The target is a bacterial dinitrogenase iron-molybdenum cofactor biosynthesis domain-containing protein.

Target sequence: MKIAIPIENGMMCSHFGHASQFAIIDVEDGNIAKTQLLTPPPHEPGSLPRWLHELGTTHIICGGIGGRAVELMASAGIQVVAGVTGTDPAQLMEDFLANRLRGIAGPTCQGHDEEGHQCRH

Starting minibinder sequence: GLTMEKKDGFYYLVETRKLTEKNKELFYRLVRYALFGGGLPLKNPKDYFELKVVENSDGTITLLVKANSEKIAKEFVEFYKENAQ

Here is the predicted structure of the unmutated complex.
């Protein structure tokens, strides 16, 4: 597995499209074997799901995500875990690996459905 | 300890130990918490940091770090000293 978490100032960002960095976590045999902190590509429609696909990402954990981004993640074979309320990436990964993390596979907001666009709640 | 090498604008840190249950628990704990448990500064969006554990076929285990700044590499050295007890 390879898990992506959008990061701002060391914590999970409120919306995946607003992240200045991504944590990319490789899990092998139930262990976190590698962690990376990477700068995403310049913001353009579809750039983040395509980049995450190219990295071999299997899952994304996020708070906010729009419908268009969810469709692009699904097309790239990336499972979405959205609407997550925690912000500490270490705790999020512990909960994810223990099957305690509760999120939704679908979009968490309406209005703007591109990466980086404001969502209204 | 960790040995440091600077090459092509990156700082590499390496520590190899015997592959024991204690050393496995230590290295996998470091991978889990170094980025997120408050051990490293995550100040610049251009910062590069990579931390990896490799279990070697010769019965050793290696912790590998790659960073694009000396500050990040030095902060990891201090994190390692505090957490490798």
């Amino acid at each position: 597995m390879k898990i992506a978490i959008p990061i701002e100032n060391g914590m999970m960002c409120s919306h995946f499209g607003h992240a200045s960095q991504f944590a990319i976590i490789d899990v092998e045999d139930g262990n976190i074997a590698k962690t990376q902190l990477l700068t995403p590509p310049p913001h353009e429609p579809g750039s983040l799901p395509r980049w995450l696909h190219e990295l071999g990402t299997t899952h994304i954990i996020c708070g906010g995500i729009g419908g268009r981004a969810v469709e692009l993640m699904a097309s790239a074979g990336i499972q979405v875990v959205a609407g997550v309320t925690g912000t500490d990436p270490a705790q999020l990964m512990e909960d994810f690996l223990a099957n305690r993390l509760r999120g939704i596979a679908g979009p968490t907001c309406q209005g703007h459905d591109e990466e980086g666009h404001q969502c209204r709640h | 300890g960790l040995t440091m090498e600077k090459k092509d604008g990156f700082y590499y840190l390496v520590e190899t130990r015997k592959l024991t249950e204690k050393n496995k628990e230590l290295f996998y704990r470091l991978v889990r918490y170094a980025l997120f448990g408050g051990g490293l500064p995550l100040k610049n969006p251009k910062d590069y940091f990579e931390l990896k554990v490799v279990e070697n076929s010769d019965g050793t285990i290696t912790l590998l770090v790659k960073a694009n700044s000396e500050k990040i590499a030095k902060e990891f050295v201090e994190f390692y000293k505090e957490n490798a007890q």

Every structure and binding outcome described here comes from prediction, and none has been measured.

The first variant is K52R. In the starting design, our initial parent, Lys52 sits on the binder's third strand and packs against target Lys34. Following the mutation, the complex shows essentially unchanged predicted binding. Arg52 keeps that packing, with its positive charge close to the target lysine's. One long, basic side chain probably serves much like another here, and the parent stays.

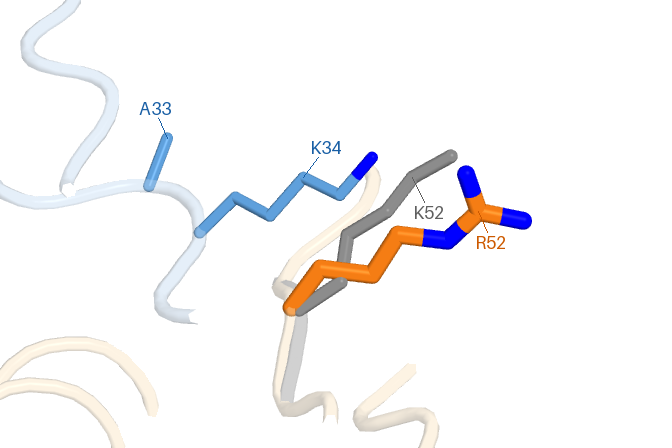
K52R beside target Ala33 and Lys34, with the old side chain in gray, the new one in orange and target residues in blue. Only one of the repeated predictions is pictured each time, with dashes for its possible hydrogen bonds; the discussion ignores those that don't recur across predictions.

E50N changes a glutamate on the same strand that lies against target Lys34 and Gln36. Applied to this binder, it is predicted to be severely detrimental. No reliable bound arrangement emerges, so there are no new contacts to inspect. Asparagine is shorter and uncharged, and a reasonable inference is that glutamate's reach, its charge or both matter beside the target lysine. Glu50 is kept.

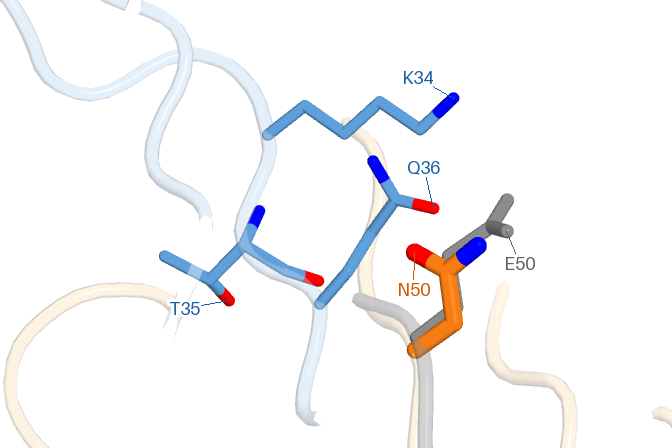
E50N with target Lys34, Thr35 and Gln36.

T62S alters a threonine on the binder's fourth strand that has no consistent contact with the target. The prediction flags a loss of affinity. Ser62 makes no lasting contact either, while elsewhere binder Asp47 gains a backbone hydrogen bond to target Gln21 and binder Leu35 leaves target Gln36. These shifts do not readily explain the result. Threonine favors strands more than serine does, so the cost may lie in the binder's own fold. The parent stands.

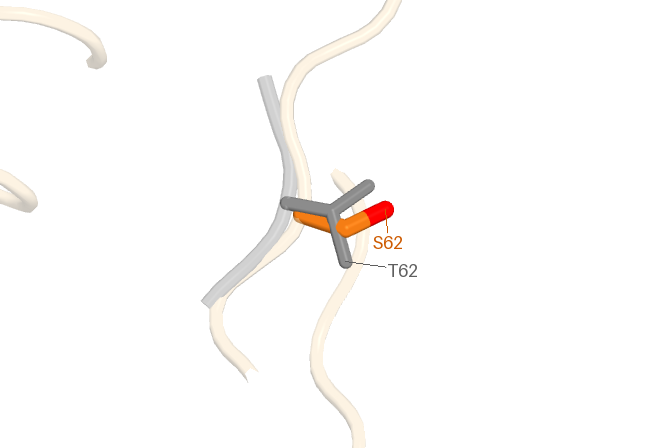
T62S, with no target residue near enough to be drawn.

Next comes R32Y+L42F+K46E. Arg32, on the binder's first helix, packs against target Ile32, while in the following loop Leu42 rests on target Leu37 and Lys46 grazes target Thr39. With these mutations, the complex shows greatly impaired predicted binding and cannot be modelled with confidence. The aromatic rings could crowd the interface, or the charge reversal could disturb the loop, but this variant cannot separate those possibilities. None is retained.

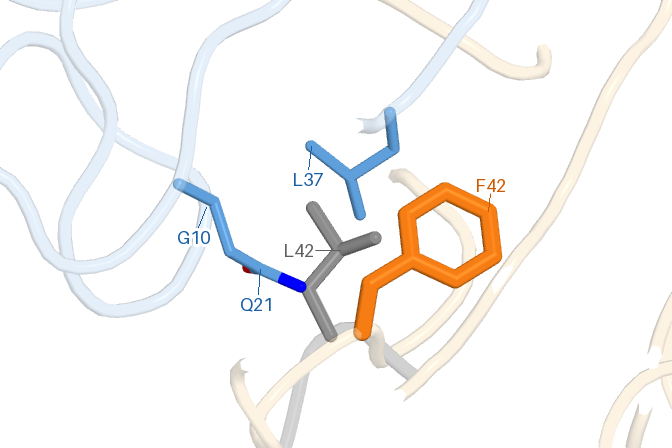
L42F overlaid on the parent's pose, near target Gly10, Gln21 and Leu37.

F49L+E50W+V53M concentrates on the binder's third strand. Phe49 and Val53 form backbone hydrogen bonds with target Leu37 and Ala33, respectively, pairing a binder strand with a target strand, and Glu50 lies against target Lys34 and Gln36. The combination is predicted to be highly detrimental to binding, and it yields no trustworthy pose. Removing Glu50 was already costly alone and might account for this, although the other two mutations could also weaken the strand. The parent is unchanged.

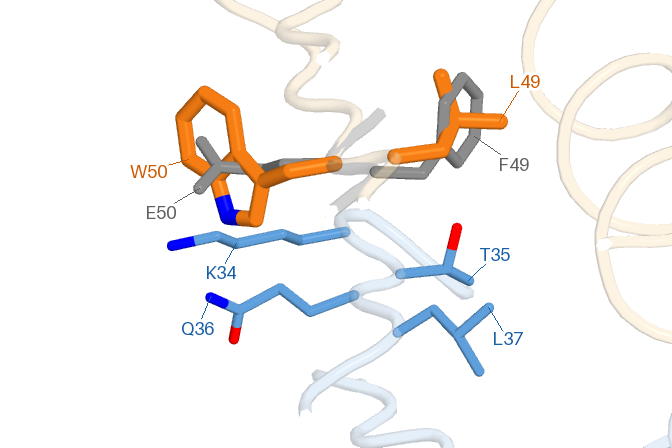
E50W and F49L overlaid on the parent's pose, with target Lys34, Thr35, Gln36 and Leu37.

L35P+L42I+K52E spans the binder's loop and strand. Leu35 packs across target Thr35, Gln36 and Leu37, Leu42 also touches target Leu37, and Lys52 lies against target Lys34. Here the prediction flags a gain in affinity. Pro35 and Ile42 both rest on target Leu37, and Glu52 still packs on target Lys34. Binder Gly37 gains a backbone hydrogen bond with target Gly10, binder Phe36 trades target Ile25 for Thr35, and binder Arg32 reaches target Ala90.

Proline may stiffen the loop in a useful shape, and glutamate replaces a like charge beside the target lysine with an opposite one. No single mutation can be credited, and all three pass into the new parent.

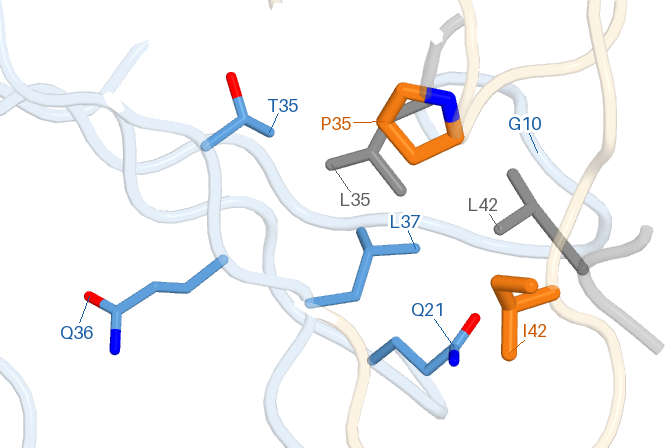
L35P and L42I among target Gly10, Gln21, Thr35, Gln36 and Leu37.

R32A shortens the binder arginine that now packs against target Ile32 and Ala90. Following this mutation, the complex shows improved predicted binding. Ala32 only brushes those residues, so added contact is not the explanation. Alanine favors helices, and it may also spare the binder the cost of confining a long, charged side chain against a nonpolar patch. This variant becomes the parent.

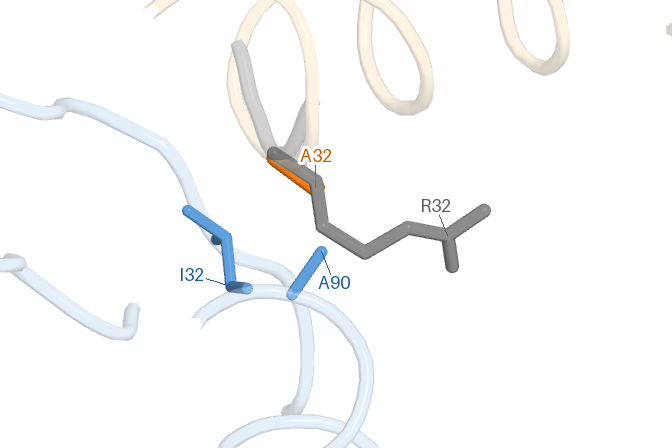
R32A with target Ile32 and Ala90.

Y33V changes the next residue of the binder helix, a tyrosine that contacts target Ala90. The mutation is predicted to be neutral for binding. Val33 reaches the same alanine, which suggests that this modest contact needs neither a ring nor a hydroxyl. The parent keeps Tyr33.

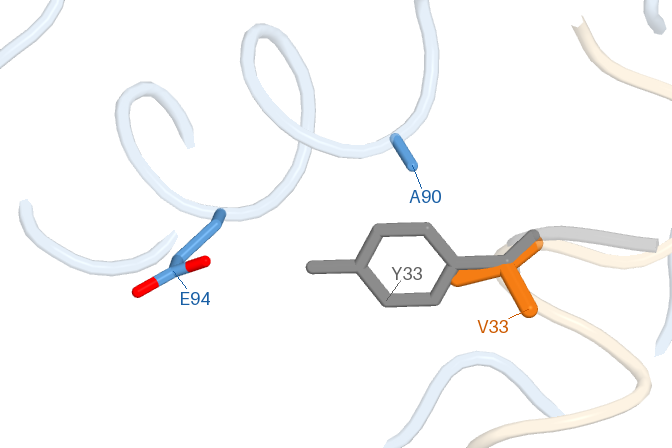
Y33V near target Ala90 and Glu94.

L51A trims a leucine in the binder's pairing strand, whose backbone hydrogen-bonds with that of target Thr35. The calculation points to a loss of affinity. Ala51 preserves the bond, but contacts shift around it: binder Phe36 leaves target Ile7, and the bond between binder Gly37 and target Gly10 disappears. A larger side chain probably helps support the strand and the nearby loop, even though the direct contact uses only backbone. The mutation is dropped.

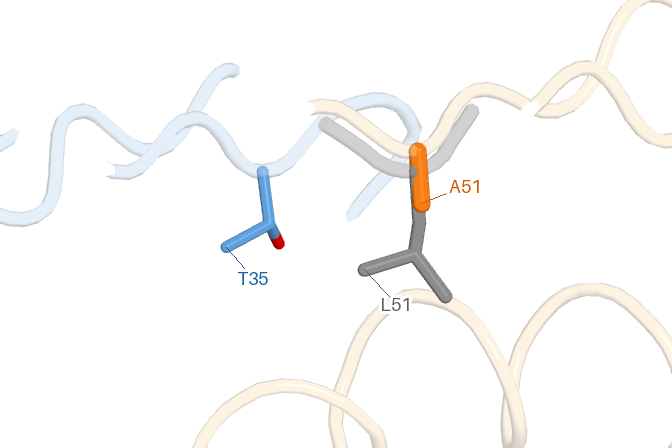
L51A opposite target Thr35.

L51I replaces the same leucine, paired with target Thr35, with its isomer. The resulting complex shows improved predicted binding. The backbone bond persists and no other contact changes, so the contacts alone give no reason. Isoleucine keeps the bulk that alanine lacked, and its branch at the beta carbon favors an extended backbone, which may hold the strand ready to pair. Ile51 joins the parent.

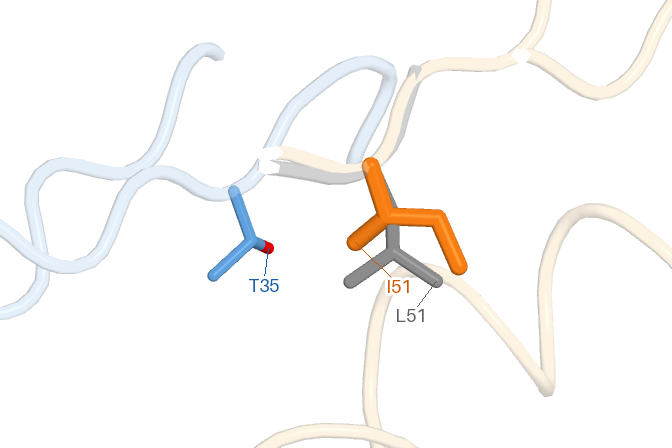
L51I opposite target Thr35.

F36L+K43S+K46L changes the binder loop. Phe36 nestles among target Ile7, Ala23, Thr35 and Pro89, whereas Lys43 and Lys46 only skim target Asn9 and Thr39, respectively. Together the mutations are predicted to be strongly detrimental. Leu36 loses target Ile7 and Ala23, shifting toward Ile25 and Ala90 and forming a backbone bond with the latter. Ser43 makes only glancing contact, and Leu46 has no stable partner. The hydrogen bonds from binder Gly37 to target Gly10 and from binder Tyr48 to target Gln36 also go. Losing the ring from its largely nonpolar pocket is a plausible cause, though it is not tested alone. The parent stays.

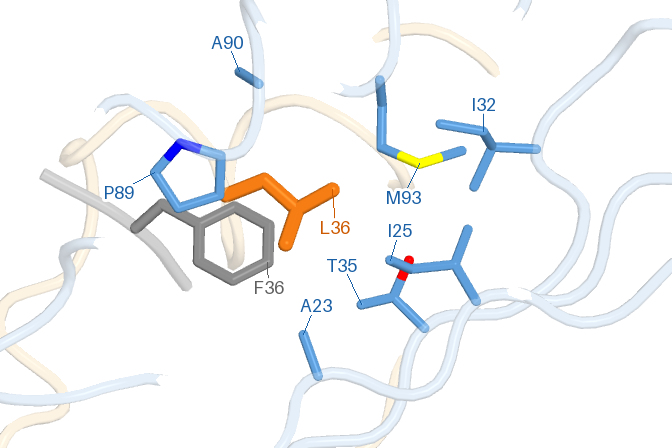
F36L among target Ala23, Ile25, Ile32, Thr35, Pro89, Ala90 and Met93.

In V31A+Y48F+E50D, each side chain gets smaller. Binder Val31 packs on target Ile32 and Lys34 and makes a backbone hydrogen bond to Thr35. Binder Tyr48 hydrogen-bonds to target Gln36 and rests on Leu38, and binder Glu50, lying against target Lys34 and Gln36, has a salt bridge to the lysine in this parent. The prediction flags a large loss of affinity.

Ala31 retains only the backbone bond, and Phe48 keeps its packing but loses the hydrogen bond. Asp50 bonds to target Gln36 but no longer reaches Lys34, and binder Gly37 again parts from target Gly10. The blame cannot be divided, although the missing salt bridge fits the idea that position 50 needs length as well as charge. All three are discarded.

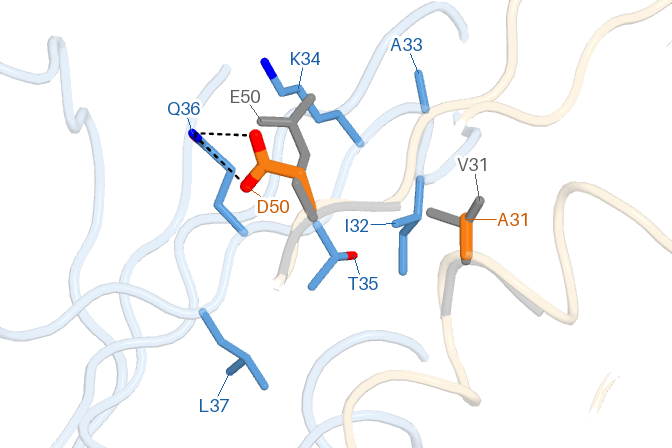
E50D and V31A along the target strand from Ile32 to Leu37.

F36Y adds a hydroxyl to the binder ring that sits among target Ile7, Ala23, Thr35 and Pro89. Following the mutation, predicted binding is about the same. Tyr36 holds on to target Ile7, Ala23 and Pro89 and exchanges Thr35 for Ala90. The pocket appears to accept either aromatic residue without rewarding the hydroxyl, and Phe36 remains.

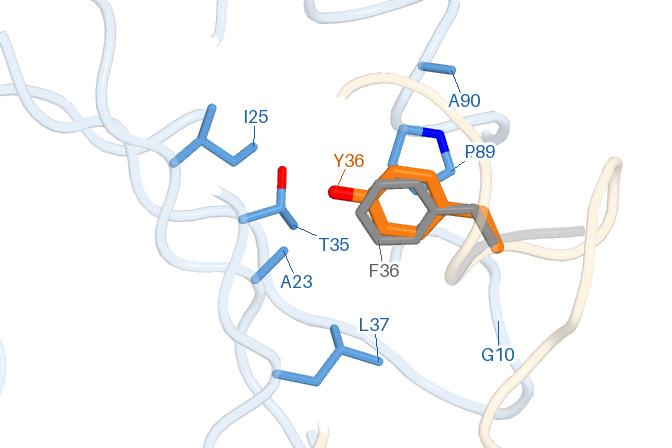
F36Y surrounded by target Gly10, Ala23, Ile25, Thr35, Leu37, Pro89 and Ala90.

Y33R returns to the binder tyrosine that, in the current parent, only lightly touches target Ala90. It is predicted to be neutral for binding. Arg33 packs on that alanine and forms a salt bridge with target Glu94, and binder Val31 and Asp47 pick up contacts with target Ala33 and Gln21. A salt bridge at the rim may barely repay the cost of shedding water and fixing a flexible side chain. As with valine, the parent is not displaced.

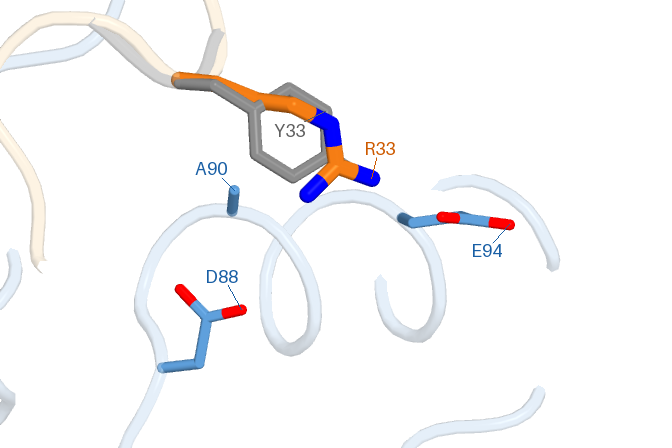
Y33R near target Asp88, Ala90 and Glu94.

Y28F+F49Y+I51L involves the binder's helix and strand. Tyr28 packs against target Asn31 and Ile32, while Phe49 and Ile51 pair through their backbones with target Leu37 and Thr35. The calculation signals a large drop in affinity. Both backbone pairings survive, Phe28 adds target Ala33, and Tyr49 now packs on target Leu37, but binder Pro45 loses target Ser20. Undoing the favorable L51I probably contributes, while the effects of removing one hydroxyl and adding another remain unresolved. The parent is retained.

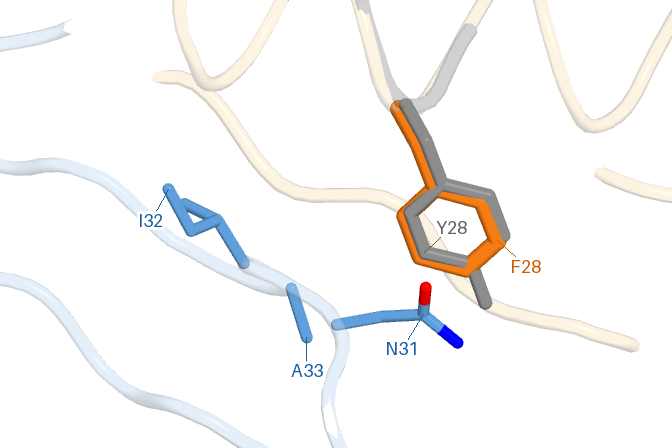
Y28F beside target Asn31, Ile32 and Ala33.

K43L replaces a binder loop lysine that just reaches target Asn9. With this mutation, the complex shows effectively unchanged predicted binding. Leu43 packs more closely on the asparagine, and binder Ile42 gains a backbone hydrogen bond to target Gln21. A nonpolar side chain probably has little to gain against a polar loop residue, and Lys43 stays.

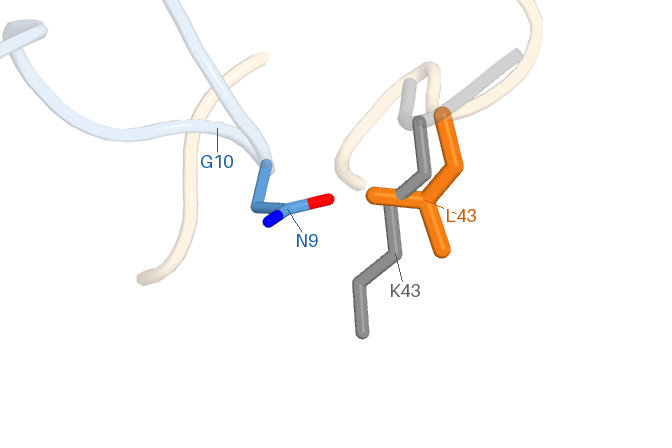
K43L next to target Asn9 and Gly10.

F49M changes the binder phenylalanine whose backbone pairs with target Leu37. It is predicted to be detrimental to binding. Met49 keeps the pairing, but binder Pro35 moves onto target Thr35 and binder Pro45 leaves target Ser20, as also happened in the variant containing Tyr49. Phenylalanine's particular shape may brace the adjacent loop in a way flexible methionine cannot. The parent keeps Phe49.

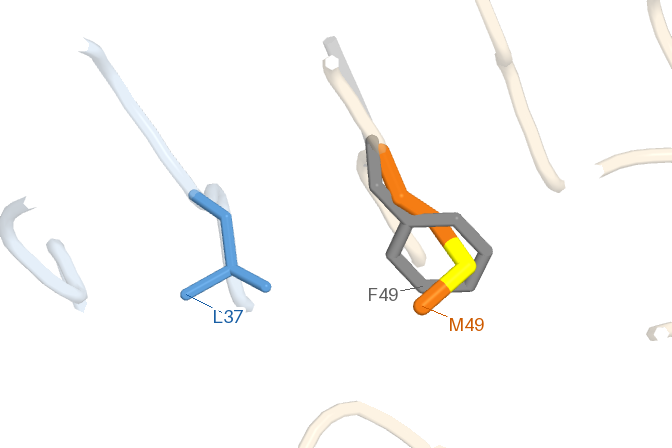
F49M opposite target Leu37.

P35F puts an aromatic side chain in place of the binder proline that rests on target Leu37. The prediction flags a loss of affinity. Phe35 still packs on that leucine, but the hydrogen bonds from binder Gly37 to target Gly10 and from binder Tyr48 to target Gln36 are lost. This supports the inference that proline's compact, constrained ring helps set the loop's shape. Pro35 is kept.

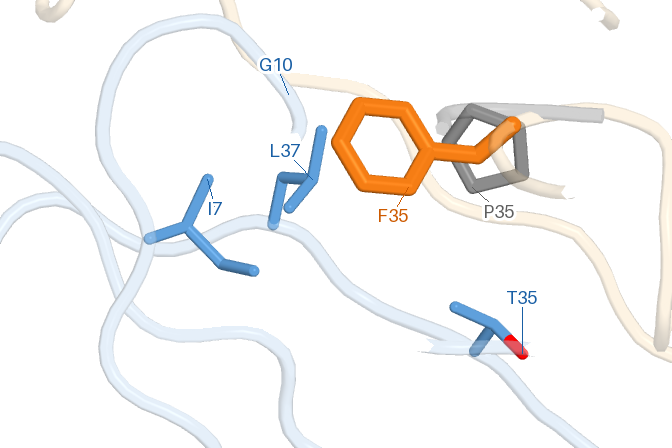
P35F with target Ile7, Gly10, Thr35 and Leu37.

The best design overall is therefore the parent carrying R32A+L35P+L42I+L51I+K52E. It is predicted to bind far better than the starting design, and its interface is modelled with confidence.

Final sequence: GLTMEKKDGFYYLVETRKLTEKNKELFYRLVAYAPFGGGLPIKNPKDYFEIEVVENSDGTITLLVKANSEKIAKEFVEFYKENAQ

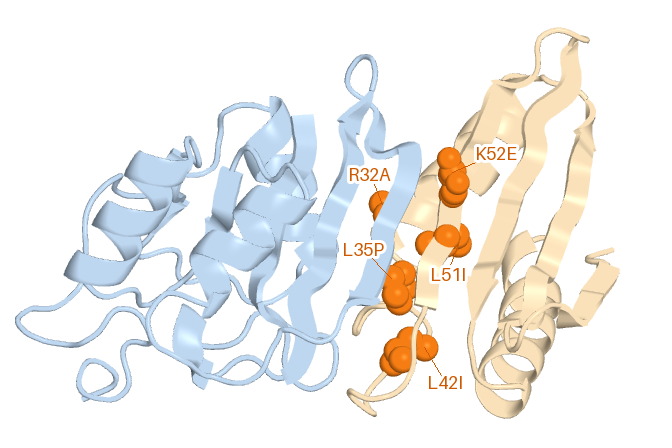
The whole final complex, with the target in pale blue, the binder in pale orange and the side chains that differ from the start as orange spheres.

For this target, the predictions favor a binder strand that pairs through positions 49, 51 and 53 with the backbone of target Leu37, Thr35 and Ala33. Side chains matter even at these backbone contacts: phenylalanine is preferred at 49, and isoleucine surpasses leucine at 51. Position 50 does best with glutamate, which reaches target Lys34. Glu52 lies beside the same lysine, although its benefit was never isolated.

In the binder loop, the predictions favor phenylalanine or tyrosine at 36, filling the pocket formed by target Ile7, Ala23 and Pro89. Pro35 and Ile42 cover target Leu37, Gly37 bonds to target Gly10, and Tyr48 engages target Gln36 and Leu38. On the binder helix, Tyr28 and Val31 supply packing around target Ile32, while position 32 prefers small alanine to arginine. Positions 33 and 43 tolerate the substitutions tried without gaining from them.

The predictions argue against replacing Glu50, shrinking position 51, putting methionine at 49 or phenylalanine at 35, and swapping the distant Thr62 for serine. Extra contacts at the rim bring little computed benefit, and the favored changes appear to be those that hold the pairing strand and its neighboring loop in shape.